The target was a thioredoxin family protein from Lactobacillales.

Target sequence: MIYPNSVEELATYVEKGKNVFFFTADWCGDCRFIKPVMPEIEEAFPAFQFIEVDRDQFIDVAAEWNIFGIPSFVVIEHGQELG

Starting minibinder sequence: QSLIIKLFKAAIEAAKKLKEEDEDATLIKLLEFIRFLARYYRKRIKKKNNNNDDDEEAYYKIKKYLKKYVFPKLGFDKDEDAQEAFFKAFLKLL

Structure prediction before any mutation:
């Protein structure tokens, strides 16, 4: 799991490769059940890079991407959002 | 290991089998399934059962809920192979 430290770093992951953006927050109760199994999902899909995005740290990005609730997953491949 | 973790692992095992046909679509469906199941478990099953010892009874309640309310929303209601793969994997983990 990658933990970006800046909007600029996050932007680099949008443009290339196969990426899953996992939007989370510390106050998210549902995320507490999902986080323990994320390593197994990563192992099952090694062609994808997984990026955990703290919604409170990246609130402007979340707003721009229309993230209305957490947890949320956004799959972007070669700069194109797939779902 | 809690029931929710067993259900997540079953979903992942099913995805490993299904991804050979369409890896991108399988991952997207898996992630949406995980999201829905976590919310369902937290709001309805965990509050009521508090880690009930009868995992078999809880399993049937979850199975009925998934078939009625979740699989149709994710487009799985007509994908019997995906549903069967999930439940087959889950039964192995019990």
């Amino acid at each position: 799991m990658i933990y970006p430290n800046s909007v600029e770093e996050l932007a680099t992951y949008v443009e290339k490769g196969k990426n899953v953006f996992f939007f989370t927050a510390d106050w998210c109760g549902d995320c507490r059940f999902i986080k323990p199994v994320m390593p197994e999902i990563e192992e099952a899909f090694p062609a994808f890079q997984f990026i955990e995005v703290d919604r409170d740290q990246f609130i402007d990005v979340a707003a721009e991407w229309n993230i209305f609730g957490i947890p949320s997953f956004v799959v972007i491949e070669h700069g194109q959002e797939l779902g | 290991q809690s029931l929710i973790i067993k259900l997540f692992k079953a979903a992942i095992e099913a995805a490993k089998k299904l991804k050979e046909e369409d890896e991108d679509a399988t991952l997207i469906k898996l992630l949406e399934f995980i999201r829905f199941l976590a919310r369902y478990y937290r709001k309805r099953i965990k509050k009521k059962n508090n880690n009930n010892d009868d995992d078999e009874e809880a399993y049937y309640k979850i199975k009925k809920y998934l078939k009625k309310y979740v699989f149709p929303k994710l487009g799985f209601d007509k994908d019997e192979d995906a549903q069967e793969a999930f439940f087959k994997a889950f039964l192995k983990l019990l």

All structures, and all verdicts on whether binding rose, fell or held, were computed rather than measured.

Round 1 introduced p.Ile28Val, p.Tyr59Leu and p.Leu74Arg into the starting binder. Ile28 had rested on target Val75 and Leu82; the others had no lasting target contact. The variant ranked better and became the template, the design on which further mutations were made. Val28 kept both partners, while binder Leu31 lost target Ile41 and binder Glu13 approached the like-charged target Glu40. These contacts did not explain the gain.

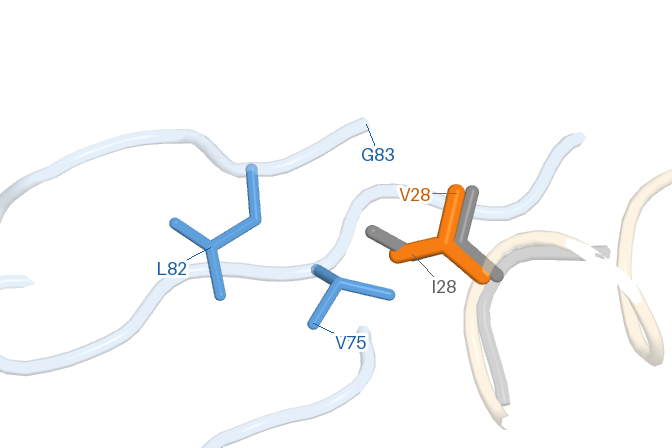
Binder p.Ile28Val, with the old side chain gray, the new one orange, and target Val75, Leu82 and Gly83 blue. Dashes in these pictures mark polar contacts in a single prediction; only those that persist from model to model count as bonds in the text.

Round 2 combined p.Lys9Ala, p.Glu23Asp, p.Leu27Met and p.Ile34Tyr. Lys9 had grazed target Glu40, Glu23 and Leu27 had covered target Phe45 and Phe48, and binder Ile34 had met target Ile34. The variant ranked far worse, with no reliable binding mode. Reshaping several closely fitted side chains may have spoiled the hydrophobic face of helix 2.

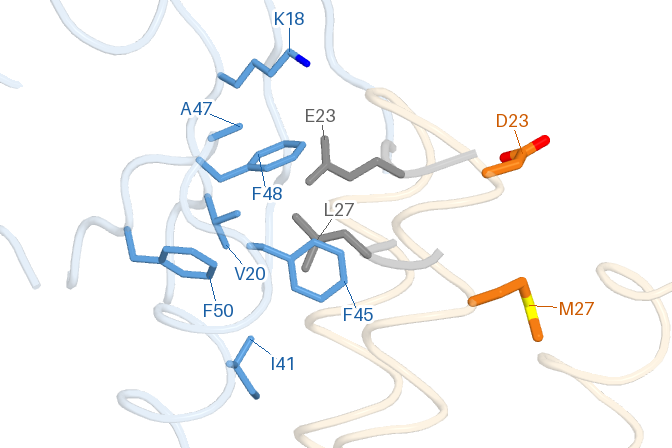
Binder p.Leu27Met and p.Glu23Asp near target Phe45 and Phe48, overlaid on the template's pose.

Round 3 brought p.Phe8Gln, p.Lys19Ala, p.Asp24Glu and p.Ile34Leu. Phe8 had contacted target Phe33, Ile34 and Val37, and Lys19 had lain on target Phe45 while hydrogen-bonding to the target's Ala44 backbone. Asp24 had sat by target Leu82 and Glu77, and binder Ile34 against its namesake. The prediction put this design behind. Gln8 hydrogen-bonded to the target's Phe33 backbone, Glu24 shifted onto target Phe48 and Val75, and Leu34 onto target Ile41. Ala19 lost the hydrogen bond, one plausible cost among several.

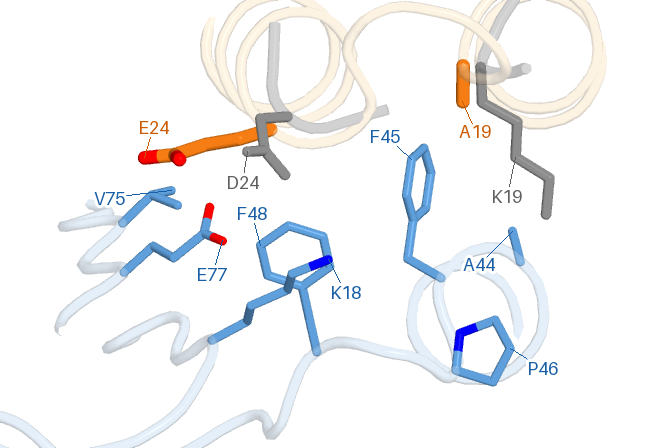
Binder p.Asp24Glu and p.Lys19Ala with target Ala44, Phe45, Phe48 and Glu77.

In round 4 the mutations were p.Ile4Met, p.Lys9Tyr, p.Glu13Ser and p.Leu27Tyr. Ile4 had touched target Phe33, Lys9 and Glu13 had neighbored target Glu40, and Leu27 had met target Phe45 and Phe48. A much weaker binder was expected, and no dependable complex emerged. Position 27, altered in round 2 as well, may have needed leucine's particular shape.

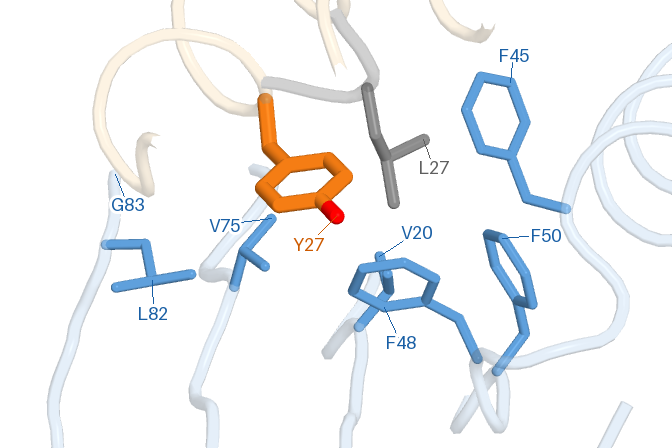
Binder p.Leu27Tyr among target Phe45, Phe48 and Phe50, overlaid on the template's pose.

Round 5 tested p.Ala15Arg, p.Leu30Ile, p.Leu31Glu and p.Arg35Trp. On the target, Ala15 had touched Phe45, Leu30 Ile41 and Phe45, and Leu31 Val20 and Phe73; Arg35 had lain against Pro71, hydrogen-bonding to its backbone. The design came out far behind and could not be placed with confidence. Burying charge is costly, making Arg15 and Glu31 likely liabilities.

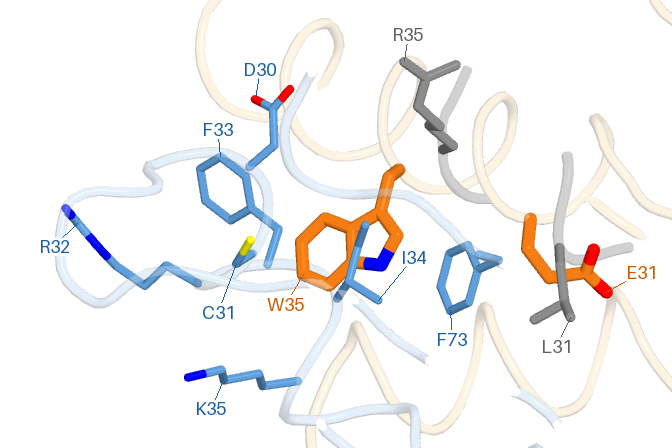
Binder p.Leu31Glu and p.Arg35Trp near target Ile34 and Phe73, overlaid on the template's pose.

Round 6 joined p.Phe8Gln and p.Asp24Glu with p.Ala14Val. Phe8 had covered target Phe33, Ile34 and Val37, Asp24 had touched target Leu82, and Ala14 had made no stable contact. This ranked worse. Gln8 again traded aromatic packing for a backbone hydrogen bond, and Glu24 left Leu82 for target Phe48 while staying near the negative target Glu77. Either repeated mutation could have contributed.

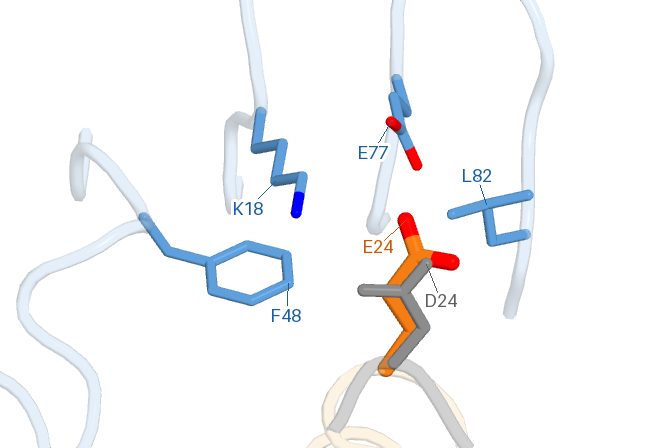
Binder p.Asp24Glu with target Lys18, Phe48, Glu77 and Leu82.

Round 7 made p.Ile12Tyr, p.Glu23Ile and p.Leu27Phe. Ile12 had leaned on target Glu40 and Ile41, and the other two on target Phe45 and Phe48. The variant was expected to be a far weaker binder, and its placement was uncertain. Aromatic rings may have been too bulky for spaces that aliphatic side chains already filled.

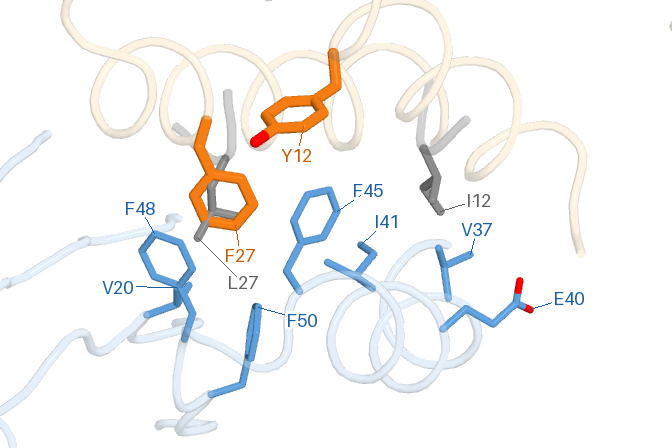
Binder p.Leu27Phe and p.Ile12Tyr with target Glu40, Ile41, Phe45 and Phe48.

Round 8 combined p.Phe8Gln with p.Ala38Thr and p.Asn50Lys. Phe8 had covered target Phe33, Ile34 and Val37, Ala38 had touched target Asp30 and Ile34, and Asn50 had no regular partner. The design ranked about level, so the template stayed. Gln8 behaved as before, Thr38 added target Phe33, and binder Arg39 formed a salt bridge with target Asp30. Either glutamine cost little, implicating its companions in rounds 3 and 6, or these gains offset it.

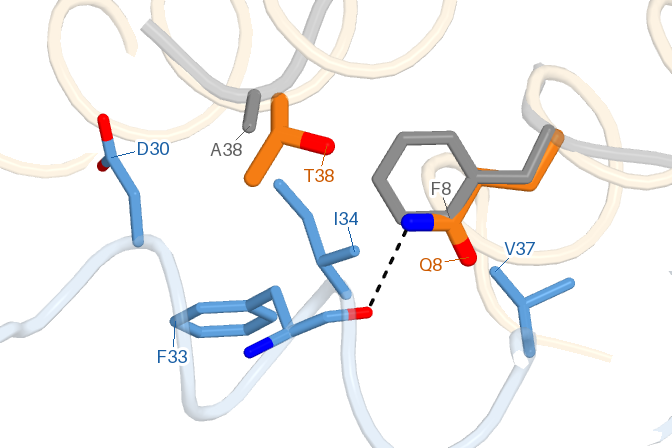
Binder p.Phe8Gln and p.Ala38Thr with target Asp30, Phe33, Ile34 and Val37.

Round 9 introduced p.Phe8Met, p.Ala15Asn and p.Leu31Ala, at residues that had met the target's Phe33 patch, its Phe45, and its Val20 and Phe73, respectively. It ranked far worse, without a trustworthy pose. Since position 8 had accepted glutamine, likelier causes were a cavity left by Ala31 or a polar Asn15 crowding the target's Phe45.

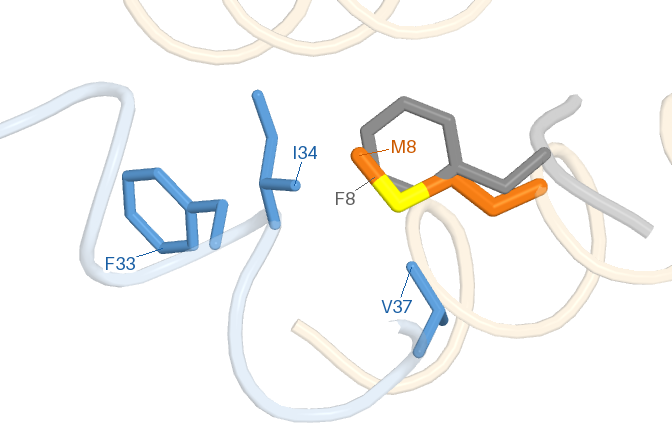
Binder p.Phe8Met with target Phe33, Ile34 and Val37.

Round 10 comprised p.Thr26Tyr, p.Leu31Tyr and p.Arg39Lys. Thr26 had brushed target Phe45 and Arg39 target Asp30, while Leu31 had nestled against target Val20 and Phe73. The variant fell far behind in the prediction, with no convincing complex. Together with the glutamate and alanine variants, this suggested that position 31 needed both the right size and nonpolar character.

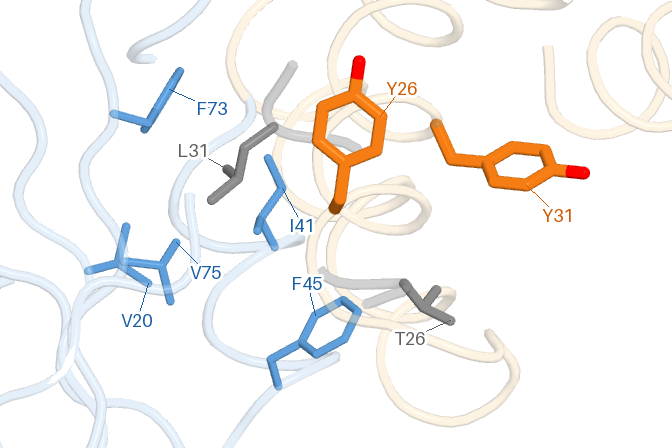
Binder p.Leu31Tyr and p.Thr26Tyr near target Val20, Phe45 and Phe73, overlaid on the template's pose.

Round 11 carried p.Asp24Lys, p.Val28Met and p.Ile34Met. Asp24 had adjoined target Glu77 and Leu82, Val28 target Val75 and Leu82, and binder Ile34 target Ile34. A weaker binder was predicted. Lys24 removed the like-charge pairing but formed no salt bridge, positions 24 and 28 both lost Leu82, and Met34 moved to target Ile41. Lost packing may have outweighed any electrostatic relief.

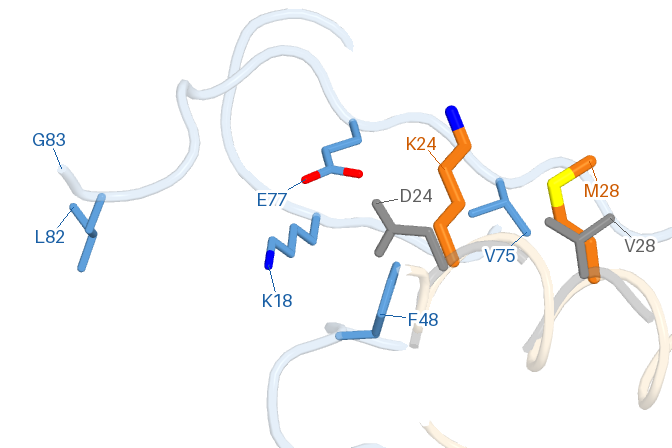
Binder p.Asp24Lys and p.Val28Met with target Val75, Glu77 and Leu82.

Round 12 tried p.Glu13Lys, p.Lys19Pro and p.Leu30Tyr. Glu13 had been near target Glu40, Lys19 had bonded to the target's Ala44 backbone, and Leu30 had bridged target Ile41 and Phe45. The design ranked much worse and found no well-defined position. Proline could have distorted helix 1, and tyrosine could have overfilled the space at position 30.

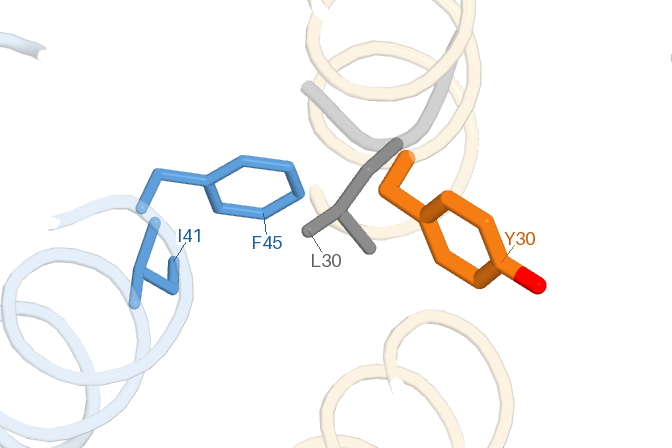
Binder p.Leu30Tyr with target Ile41 and Phe45.

Round 13 grouped p.Glu23Pro, p.Val28Ile, p.Arg35Ala and p.Leu91Ala. On the target, Glu23 had covered Phe45 and Phe48, Val28 had met Val75 and Leu82, and Arg35 had bonded to the Pro71 backbone; Leu91 had no persistent contact. The variant came out far behind. Ile28 kept both partners, but Pro23 only grazed Phe45, and Ala35 gave up Pro71 for target Phe73. Losing the reach of these long side chains probably contributed.

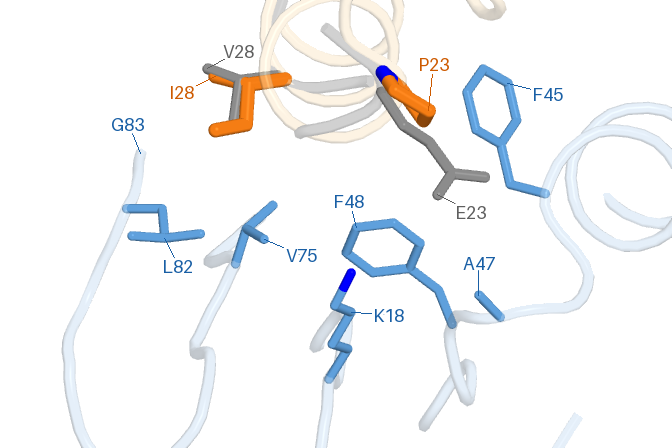
Binder p.Val28Ile and p.Glu23Pro with target Phe45, Phe48, Val75 and Leu82.

Round 14 made p.Lys19Ser, p.Leu30Val, p.Tyr41Met and p.Arg42His. Lys19 had engaged target Ala44 and Phe45, Leu30 target Ile41 and Phe45, and Tyr41 target Phe33; Arg42 had formed a salt bridge with target Asp30. Far weaker binding was expected. Met41 kept its partner, but Ser19 lost contact, Val30 no longer reached Ile41, and His42 held Asp30 through hydrogen bonds instead. Shorter side chains apparently loosened several anchors at once.

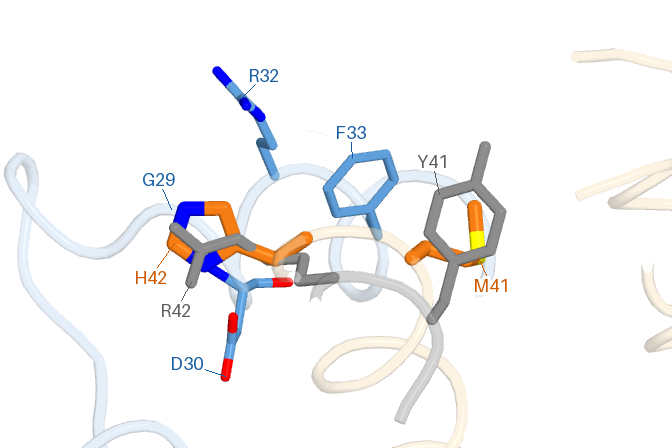
Binder p.Arg42His and p.Tyr41Met with target Gly29, Asp30 and Phe33.

Round 15 combined p.Ile5Phe, p.Ala38Thr, p.Tyr60Lys and p.Ala82Phe. Ile5 had skimmed target Val37, Ala38 had touched target Asp30 and Ile34, and the others had no sustained contact. The variant came out ahead in the prediction and became the template. Phe5 settled on target Pro36 and Thr38 again added target Phe33, although binder Tyr41 lost that ring and binder Arg35 lost its backbone hydrogen bond. Fuller nonpolar packing plausibly helped, but no mutation was isolated.

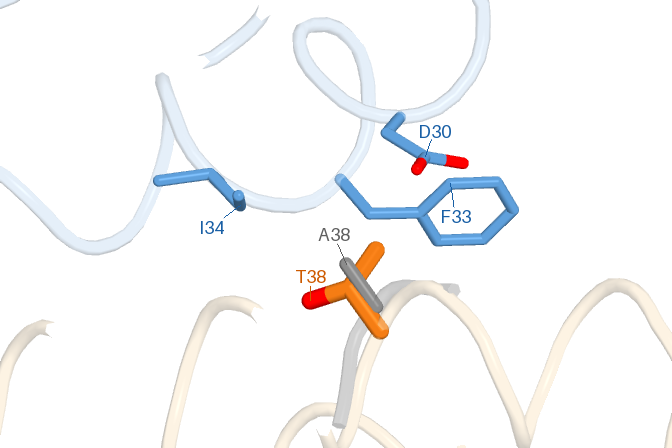
Binder p.Ala38Thr with target Asp30, Phe33 and Ile34.

Round 16 applied p.Lys19Glu, p.Leu31Arg and p.Arg35Asn to this template. Lys19 had engaged target Ala44 and Phe45, Leu31 target Ile41 and Phe73, and Arg35 target Pro71. The design ranked far worse, lacking a credible pose. Glutamate could not donate lysine's hydrogen bond, and Arg31 presumably pushed a charge into nonpolar surroundings.

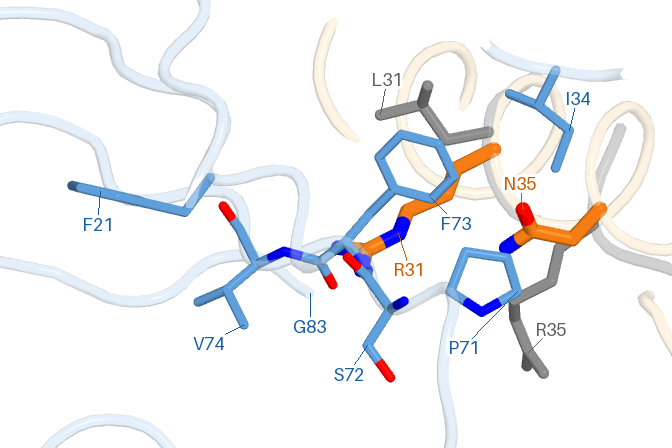
Binder p.Leu31Arg and p.Arg35Asn near target Pro71 and Phe73, overlaid on the template's pose.

Round 17 introduced p.Asp24His, p.Leu30Ile and p.Leu31Arg. Asp24 had by then formed a salt bridge with target Lys18, while both leucines had contacted target Ile41. A much weaker binder was predicted, with no secure placement. Arg31 was again a suspect, though losing aspartate's charge or adding branching at position 30 could also have mattered.

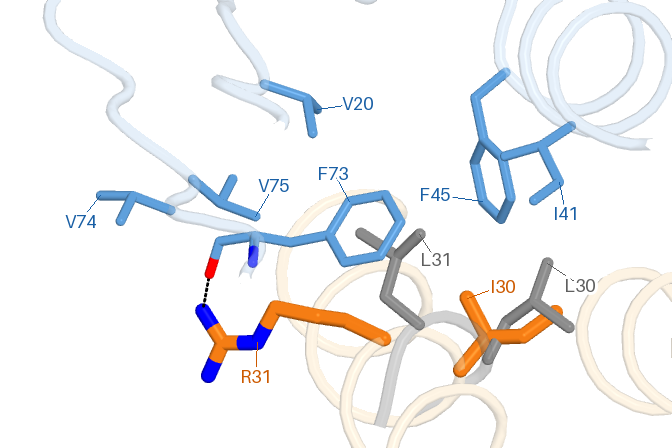
Binder p.Leu31Arg and p.Leu30Ile with target Ile41, Phe45 and Phe73.

The best design came from round 15. It ranked better than the start, had a confidently predicted interface, and carried p.Ile5Phe, p.Ile28Val, p.Ala38Thr, p.Tyr59Leu, p.Tyr60Lys, p.Leu74Arg and p.Ala82Phe.

Final sequence: QSLIFKLFKAAIEAAKKLKEEDEDATLVKLLEFIRFLTRYYRKRIKKKNNNNDDDEEALKKIKKYLKKYVFPKRGFDKDEDFQEAFFKAFLKLL

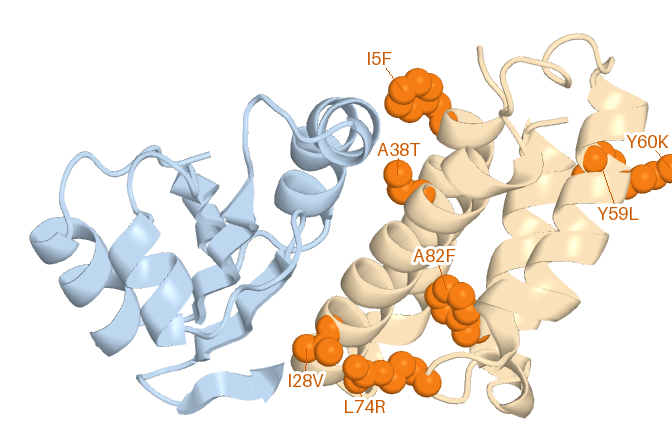
The final complex, with the target pale blue, the binder pale orange, and side chains differing from the start as orange spheres.

Because mutations always came in groups, the lessons for single positions remained inferences. The predictions favored a closely fitted aliphatic center: binder Ile12, Leu27, Val28, Leu30, Leu31 and Ile34, plus a small Ala15, against target Ile34, Ile41, Phe45, Phe48, Phe73 and Val75. Binder Phe5 and Thr38 extended the packing onto target Pro36 and Phe33, where binder Phe8 was more negotiable.

At the rim, the predictions favored long side chains on the binder: Lys19 reaching the target's Ala44 backbone, Glu23 lying across target Phe45 and Phe48, Arg35 on target Pro71, and Arg42 pairing with target Asp30. The shorter Asp24 suited the spot beside target Lys18 and Leu82. They disfavored designs that put charges, aromatic bulk or cavities in the center, introduced helical prolines, or shortened the long rim residues. Above all, every design that replaced binder Leu27, Leu30 or Leu31 ranked far worse.